# Fitting a helical minibinder to a Paenibacillus MerR-type protein

A single arginine stands out at this site, a positive charge on a helix beside a stretch of leucine and isoleucine side chains. The target is an HTH merR-type domain-containing protein from Paenibacillus, possibly just one domain of it, and the binder is a 67-residue minibinder.

Target sequence: MLSYILDGAASLLGLTPLELKQYLQDGDSIRHIAEHQGFSAAQFSEQLLEHISMTLKEAQTSGQITQRRHEDDLQLARQQIERLVDIHEDQEF

Starting binder: MRRLLRRLRRFLRRFVGDSISDRDRDEALDKGERAYRKARAAGASPEEAARKAEDAALLTIMIIGPS

This is the structural model for those sequences.
Amino acid sequence: MLSYILDGAASLLGLTPLELKQYLQDGDSIRHIAEHQGFSAAQFSEQLLEHISMTLKEAQTSGQITQRRHEDDLQLARQQIERLVDIHEDQEF
Amino acid sequence: MRRLLRRLRRFLRRFVGDSISDRDRDEALDKGERAYRKARAAGASPEEAARKAEDAALLTIMIIGPS
Repeated sequence: MLSYILDGAASLLGLTPLELKQYLQDGDSIRHIAEHQGFSAAQFSEQLLEHISMTLKEAQTSGQITQRRHEDDLQLARQQIERLVDIHEDQEF
Repeated sequence: MRRLLRRLRRFLRRFVGDSISDRDRDEALDKGERAYRKARAAGASPEEAARKAEDAALLTIMIIGPS
């Protein structure tokens, strides 16, 4: 499930997965990158969650995951998306 | 510290299940433990430090795990 979140975030930000990982390694958060591109904090989280919901739906429809897995993963994403986009290495000014 | 590591393993399993290697999981747990200790030394409550540990462990997987 985490891979869906990372791939969705990279896609929305116009980054490759490797580029996103490099920003995270440098201490940026997904939220900070998104705000630099003009997203509001809430807009990015909402769009990412919608992207994840669509990805899970497509995976279920194609038989890659069960309905229960789709529901469980979506619930986890809804519960944790704000925390996930804010995760960063503690670096002070 | 046994309770922290059990909490971290359960937390990571929710996001990645068994899709990561033992080496990557162990690295994530090590980073989480270090973050916990740093937060406690800085005055954080046990719960706040445990949350920081969870974030550090998940961040490690986000960086070193499969894309």

All structures and binding effects here are computed, not measured. Each candidate makes one or more changes to the reference, meaning the best binder so far, and is compared with it.

## Helix 3 and the loop beyond it

Consider Met62→Gln. Binder Met62, in helix 3, rests against target Leu2, Leu6 and Leu24. Relative to the reference, predicted affinity is sharply lowered, and the change is dropped. The model cannot place this binder with confidence. Glutamine is close to methionine in size, so the likely trouble is a polar amide among leucines that offer it no hydrogen bonds.

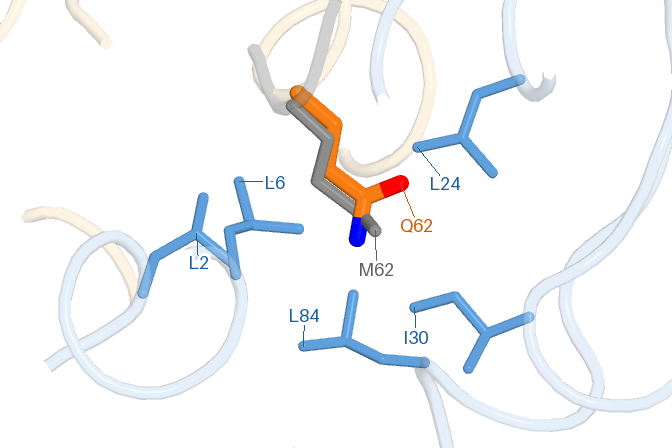
Met62→Gln near Leu2, Leu6 and Leu24, with the old side chain gray, the new one orange and target residues blue. Here and below, any dashes link polar atoms that lie close in one sampled model; the description keeps to bonds found in a majority of the models.

Next is Arg14→Met + Glu54→Ala + Ile63→Leu. Arg14 lies against target Leu76, Glu54 forms a salt bridge with the site's arginine, Arg83, and Ile63 touches Leu24 and Gln25. The model says this set greatly weakens the interface, so the reference stands. Met14 keeps Leu76 and Leu63 adds Lys21, but the salt bridge is gone. Binder Leu58 also loses Leu2, while Met62 trades Leu24 for Ile87. The missing charge pair is a plausible cause, though no change is isolated.

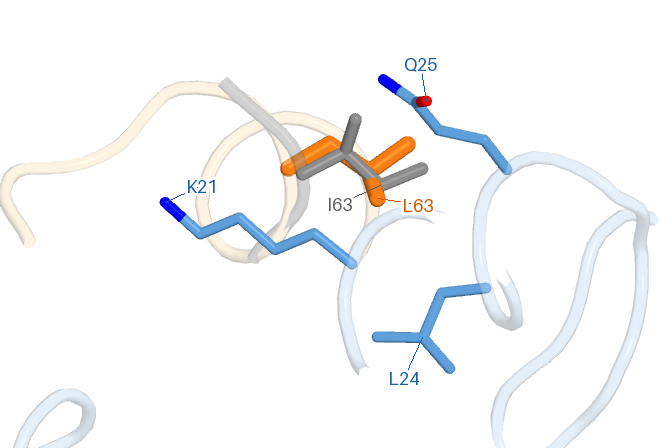
Ile63→Leu beside target Lys21, Leu24 and Gln25.

Gly65→Trp alters a loop residue whose backbone hydrogen-bonds to target Lys21. It likely disfavors complex formation and is not kept. The hydrogen bond survives, so the contacts do not explain the result. The loop may need glycine's backbone freedom.

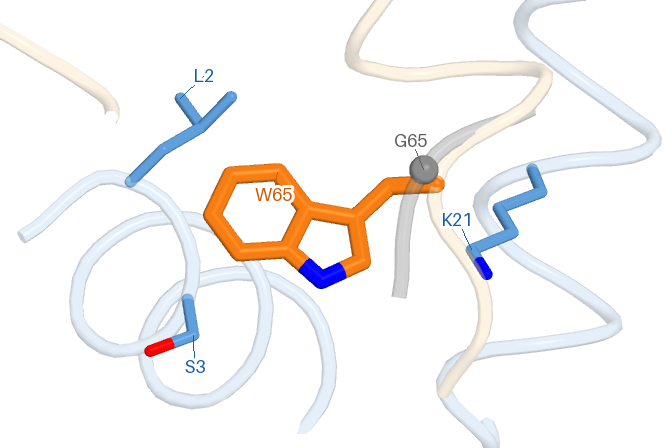
Gly65→Trp with target Leu2, Ser3 and Lys21.

## The surface around target Ile87

Take Leu58→Ile, where the helix 3 leucine meets target Leu2, Leu84 and Ile87. Predicted affinity is about level with the reference, which stays. Ile58 gives up Leu84 but holds Leu2 and Ile87, suggesting that a similar aliphatic side chain does much the same job.

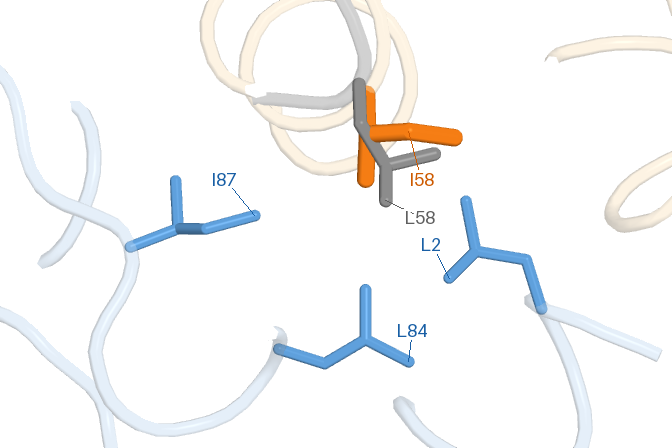
Leu58→Ile among target Leu2, Leu84 and Ile87.

The next candidate is Asp55→Gln + Leu59→Met + Ser67→Phe. Asp55 pairs with target Arg83 and touches Ile87, Leu59 covers Ile87, His88 and Glu89, and Ser67 only grazes Asp7, Pro17 and Lys21. The modelled interface is far weaker, and the set is discarded. No reliable binding arrangement emerges. Removing the charge opposite Arg83 could matter, but so could either other change.

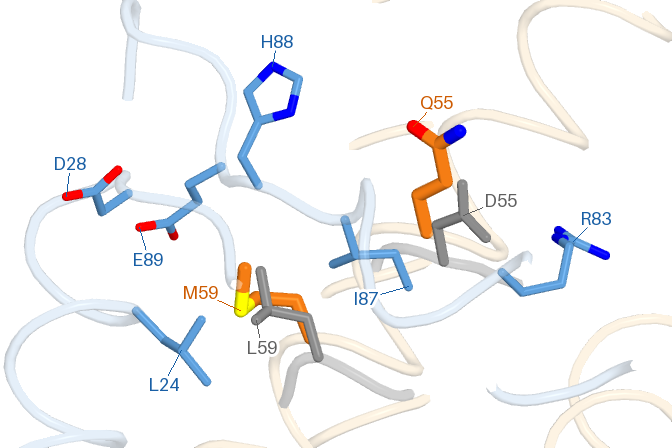
Leu59→Met + Asp55→Gln near target Arg83, Ile87, His88 and Glu89.

## Helix 1 at the target's N-terminus

Phe15→Leu + Lys52→Gln + Ile61→Val comes next. Phe15 makes backbone hydrogen bonds with target Met1 and Leu2, and its side chain contacts Met1, Leu76, Gln80 and Leu84. Lys52 brushes Asp90, and Ile61 sits against Leu2. The set likely leaves complex formation about unaffected and is not adopted. Leu15 loses Leu84 and the hydrogen bond to Met1, Gln52 has no stable partner, and Val61 hardly reaches Leu2. A flat result like this can hide opposing effects.

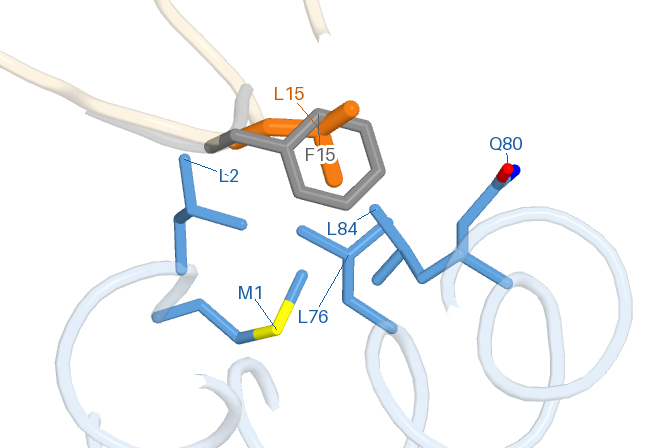
Phe15→Leu, as part of the combined candidate, with target Met1, Leu2, Leu76, Gln80 and Leu84.

Now consider Phe15→Leu alone, replacing the same ring between target Met1 and the helix bearing Leu76. Predicted affinity is raised, and this becomes the reference. Leu15 retains Met1, Leu76 and the backbone bond to Leu2, while binder Met62 gains Ile87. Although Leu15 touches less than the ring did, it may let this particular binder settle better. By comparison, Lys52→Gln and Ile61→Val together appear to have cancelled the gain.

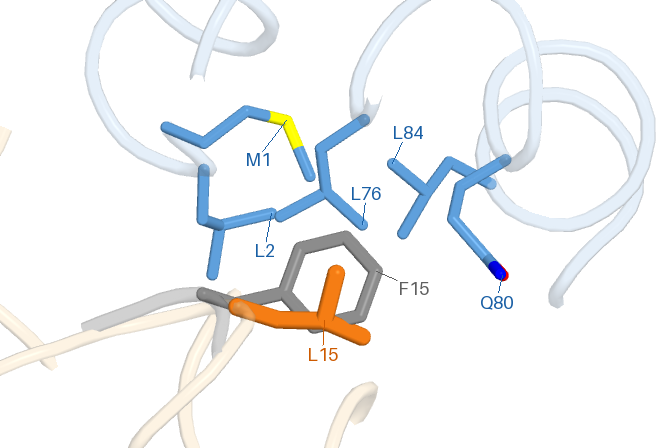
Phe15→Leu alone, with target Met1, Leu2, Leu76, Gln80 and Leu84.

## The span from target Leu2 to Glu89

In Val16→Trp + Asp55→Gly + Leu58→Val, the old residues are Val16 against target Leu2, Asp55 against Arg83 and Ile87, and Leu58 on the neighboring nonpolar patch. The model predicts a much weaker interface, and the reference is unchanged. Trp16 merely skims Ser3, Gly55 cannot form the salt bridge, Val58 holds only Ile87, and binder Leu15 slips off Met1. Glycine may also destabilize helix 3, but the causes cannot be separated here.

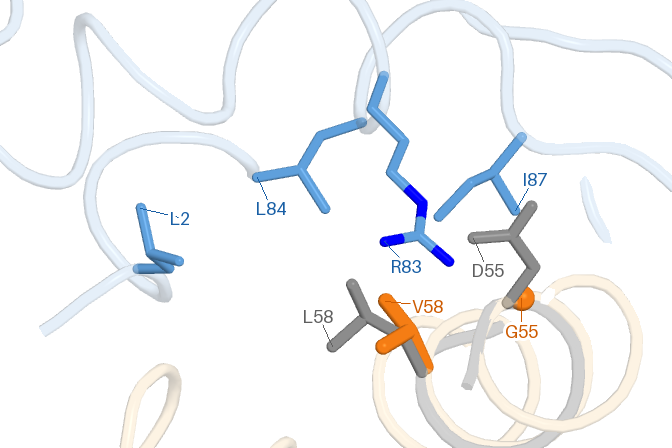
Leu58→Val + Asp55→Gly with target Leu2, Arg83, Leu84 and Ile87.

Met62→Phe + Ile63→Gln + Ser67→Tyr replaces the methionine on target Leu2, Leu6, Leu24 and Ile87, the isoleucine on Leu24 and Gln25, and the serine loosely near Pro17. It likely disfavors complex formation strongly and is set aside. The model finds no convincing placement. A rigid ring may not fit where methionine bends, or glutamine may suit Leu24 poorly, and tyrosine's part is unknown.

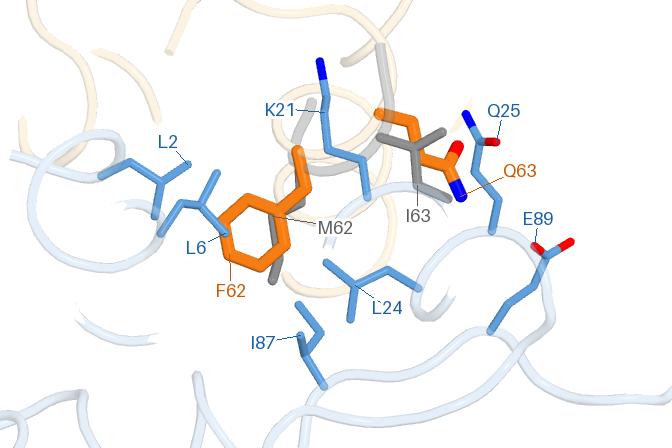
Met62→Phe + Ile63→Gln near target Leu2, Leu6, Leu24 and Gln25.

Consider Leu59→Lys, at the leucine covering target Ile87, His88 and Glu89. Computed affinity falls far below that of the reference, which is retained. Yet Lys59 still touches Ile87 and His88, forms a salt bridge with Glu89 and hydrogen-bonds to the Leu24 backbone. These bonds probably fail to repay the cost of stripping water from a charge and losing leucine's nonpolar bulk.

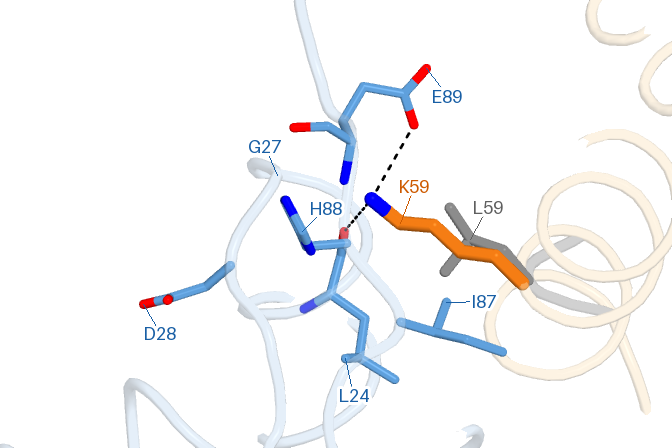
Leu59→Lys with target Leu24, Ile87, His88 and Glu89.

## Target Arg83 and the C-terminal tail

The next candidate is Phe11→Leu + Lys38→Arg + Lys52→His. Phe11 leans on target Arg83, Lys38 in helix 2 has no lasting target contact, and Lys52 just reaches Asp90. The model says the set strengthens the interface, making it the new reference. His52 hydrogen-bonds to Asp90 and lies against Phe93, which binder Ala39 and Ala42 now also contact and Arg38 grazes. Meanwhile, Leu11 nearly leaves Arg83, binder Arg51 loses its backbone hydrogen bond to it, and Leu58 loses Leu2 and Leu84. Engaging the tail plausibly outweighs these losses, though no single change can be credited.

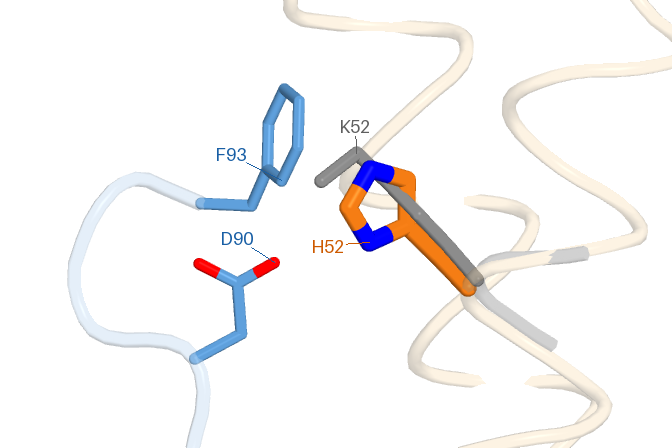
Lys52→His beside target Asp90 and Phe93.

## Side chains facing target Ile87, Leu76 and Leu2

Leu58→Val shortens a residue that now contacts only target Ile87. It likely makes little difference to complex formation, so leucine stays. Val58 touches Leu2 and Ile87, binder Arg51 regains its bond to Arg83, and Leu15 loses Met1. This tolerance hints that valine was not the main problem when combined with Val16→Trp + Asp55→Gly, although the background differed.

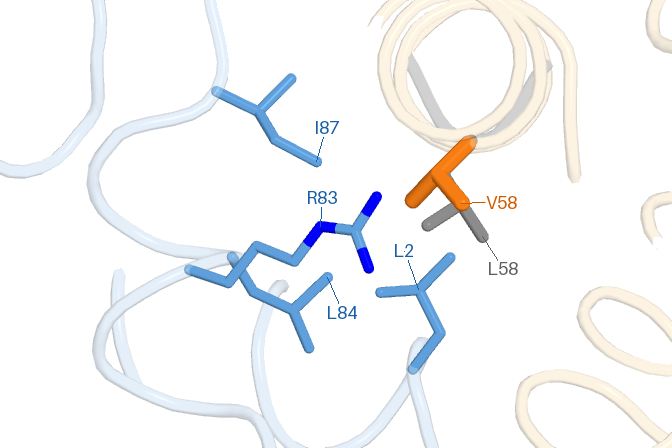
Leu58→Val with target Leu2, Arg83, Leu84 and Ile87.

Take Leu15→Gln. The leucine lies against target Met1 and Leu76, and its backbone bonds to Met1 and Leu2. Predicted affinity drops steeply, and the change is rejected. Gln15 preserves the backbone bonds and adds a hydrogen bond to Gln80, but the nonpolar packing disappears. That packing seems worth more than the new polar bond.

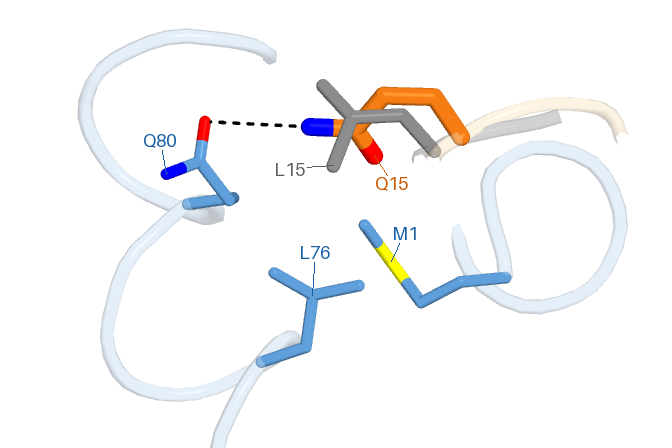
Leu15→Gln with target Met1, Leu76 and Gln80.

Leu58→Phe puts a ring in place of the leucine on target Ile87. The model says it badly weakens the interface, so Leu58 remains. Phe58 reaches Arg83, Leu84 and Ile87, but binder Met62 loses Leu6 and Leu24. Since isoleucine and valine are tolerated, bulk is the likely problem, perhaps propping helix 3 away from the target's leucines.

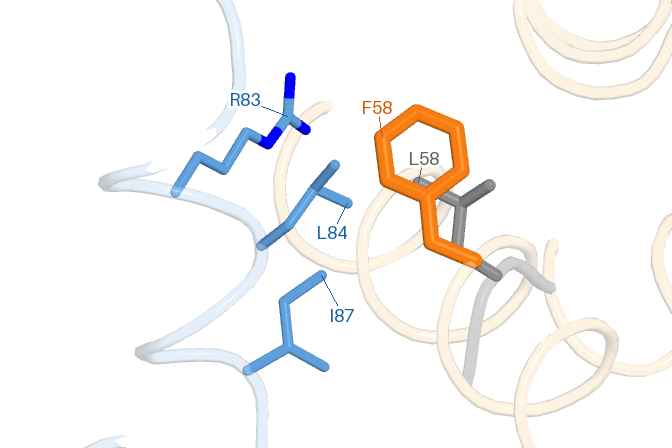
Leu58→Phe against target Arg83, Leu84 and Ile87.

Val16→Leu enlarges a helix 1 residue that touches target Leu2. It likely disfavors complex formation and is not carried forward. Leu16 also touches Leu2, leaving no explanation in the contacts. Space may be tight, which would fit the earlier Trp16 losing Leu2.

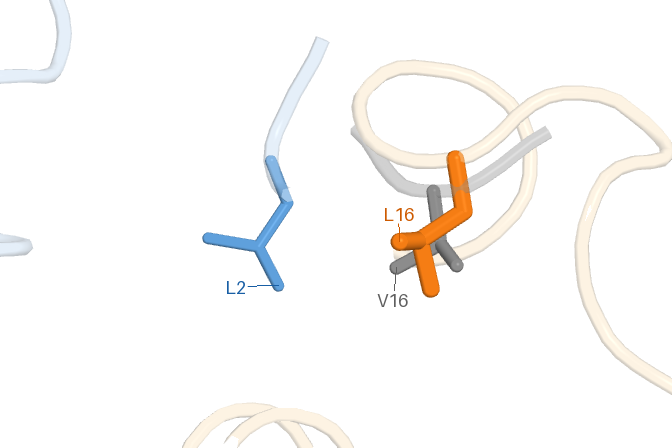
Val16→Leu next to target Leu2.

## The binder's C-terminus and helix 1

Consider Ser67→Asp. In the current reference, the serine rests on target Pro17 and hydrogen-bonds to Lys21. Predicted affinity is neither clearly raised nor lowered, and serine stays. Asp67 keeps Pro17 and forms a salt bridge with Lys21. At a chain end, water probably competes well enough to erase any advantage.

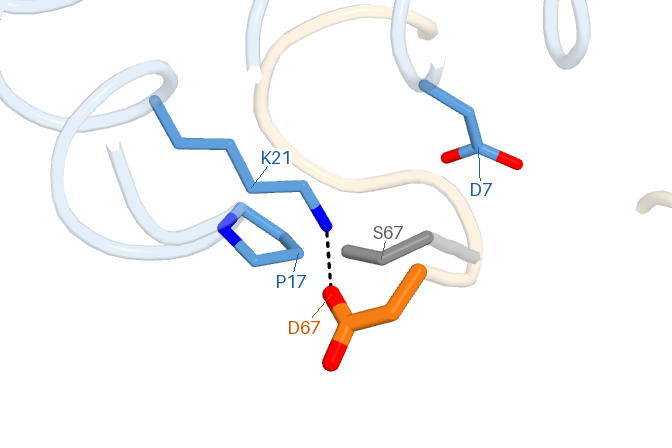
Ser67→Asp with target Asp7, Pro17 and Lys21.

Leu15→Phe restores the original residue where leucine contacts target Met1, Leu2 and Leu76. The model says the interface is about as strong as before, and Leu15 is kept. The ring adds packing against Leu2, Gln80 and Leu84, while binder Met62 loses Leu6 and Leu24. These shifts may offset each other, and leucine's earlier edge seems to depend on the rest of the binder.

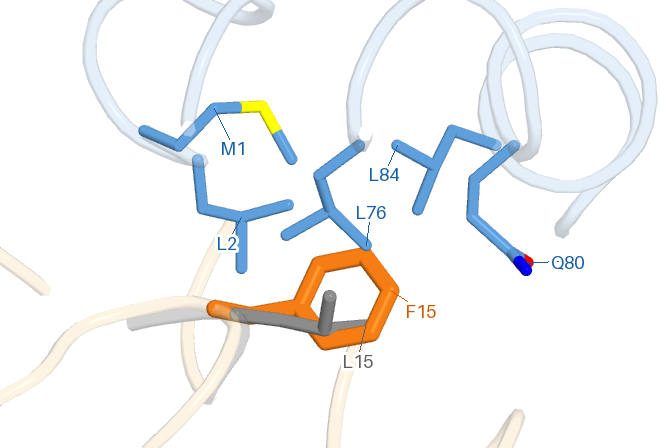
Leu15→Phe with target Met1, Leu2, Leu76, Gln80 and Leu84.

## The whole interface

The best design carries Phe11→Leu + Phe15→Leu + Lys38→Arg + Lys52→His. It is predicted to bind far better than the start, and its interface is modelled with confidence.

Final binder: MRRLLRRLRRLLRRLVGDSISDRDRDEALDKGERAYRRARAAGASPEEAARHAEDAALLTIMIIGPS

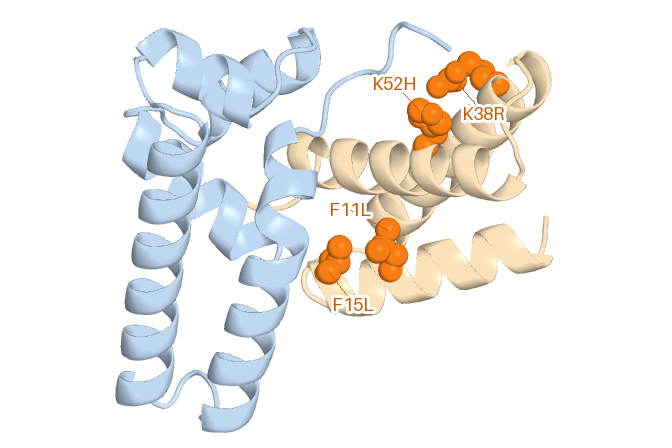
The final complex, with the target pale blue, the binder pale orange and side chains that differ from the start as orange spheres.

The predictions favor a nonpolar center. On the binder, that means methionine at 62 against target Leu2, Leu6, Leu24 and Ile87, leucine at 59, and a modest aliphatic residue at 58. Position 15 takes leucine or, depending on context, phenylalanine against target Met1 and Leu76, while valine suits 16 against Leu2.

Around that center, they favor keeping Glu54 and Asp55 opposite target Arg83, and placing His52, Ala39 and Ala42 against the tail that carries Asp90 and Phe93. Both preferences rest on combined changes and are less certain. Position 67 accepts serine or aspartate.

They argue against glutamine at 15 or 62, lysine at 59, and extra bulk at 16, 58 or 65. On this target, a new hydrogen bond or salt bridge is not expected to make up for putting a polar group in a nonpolar position.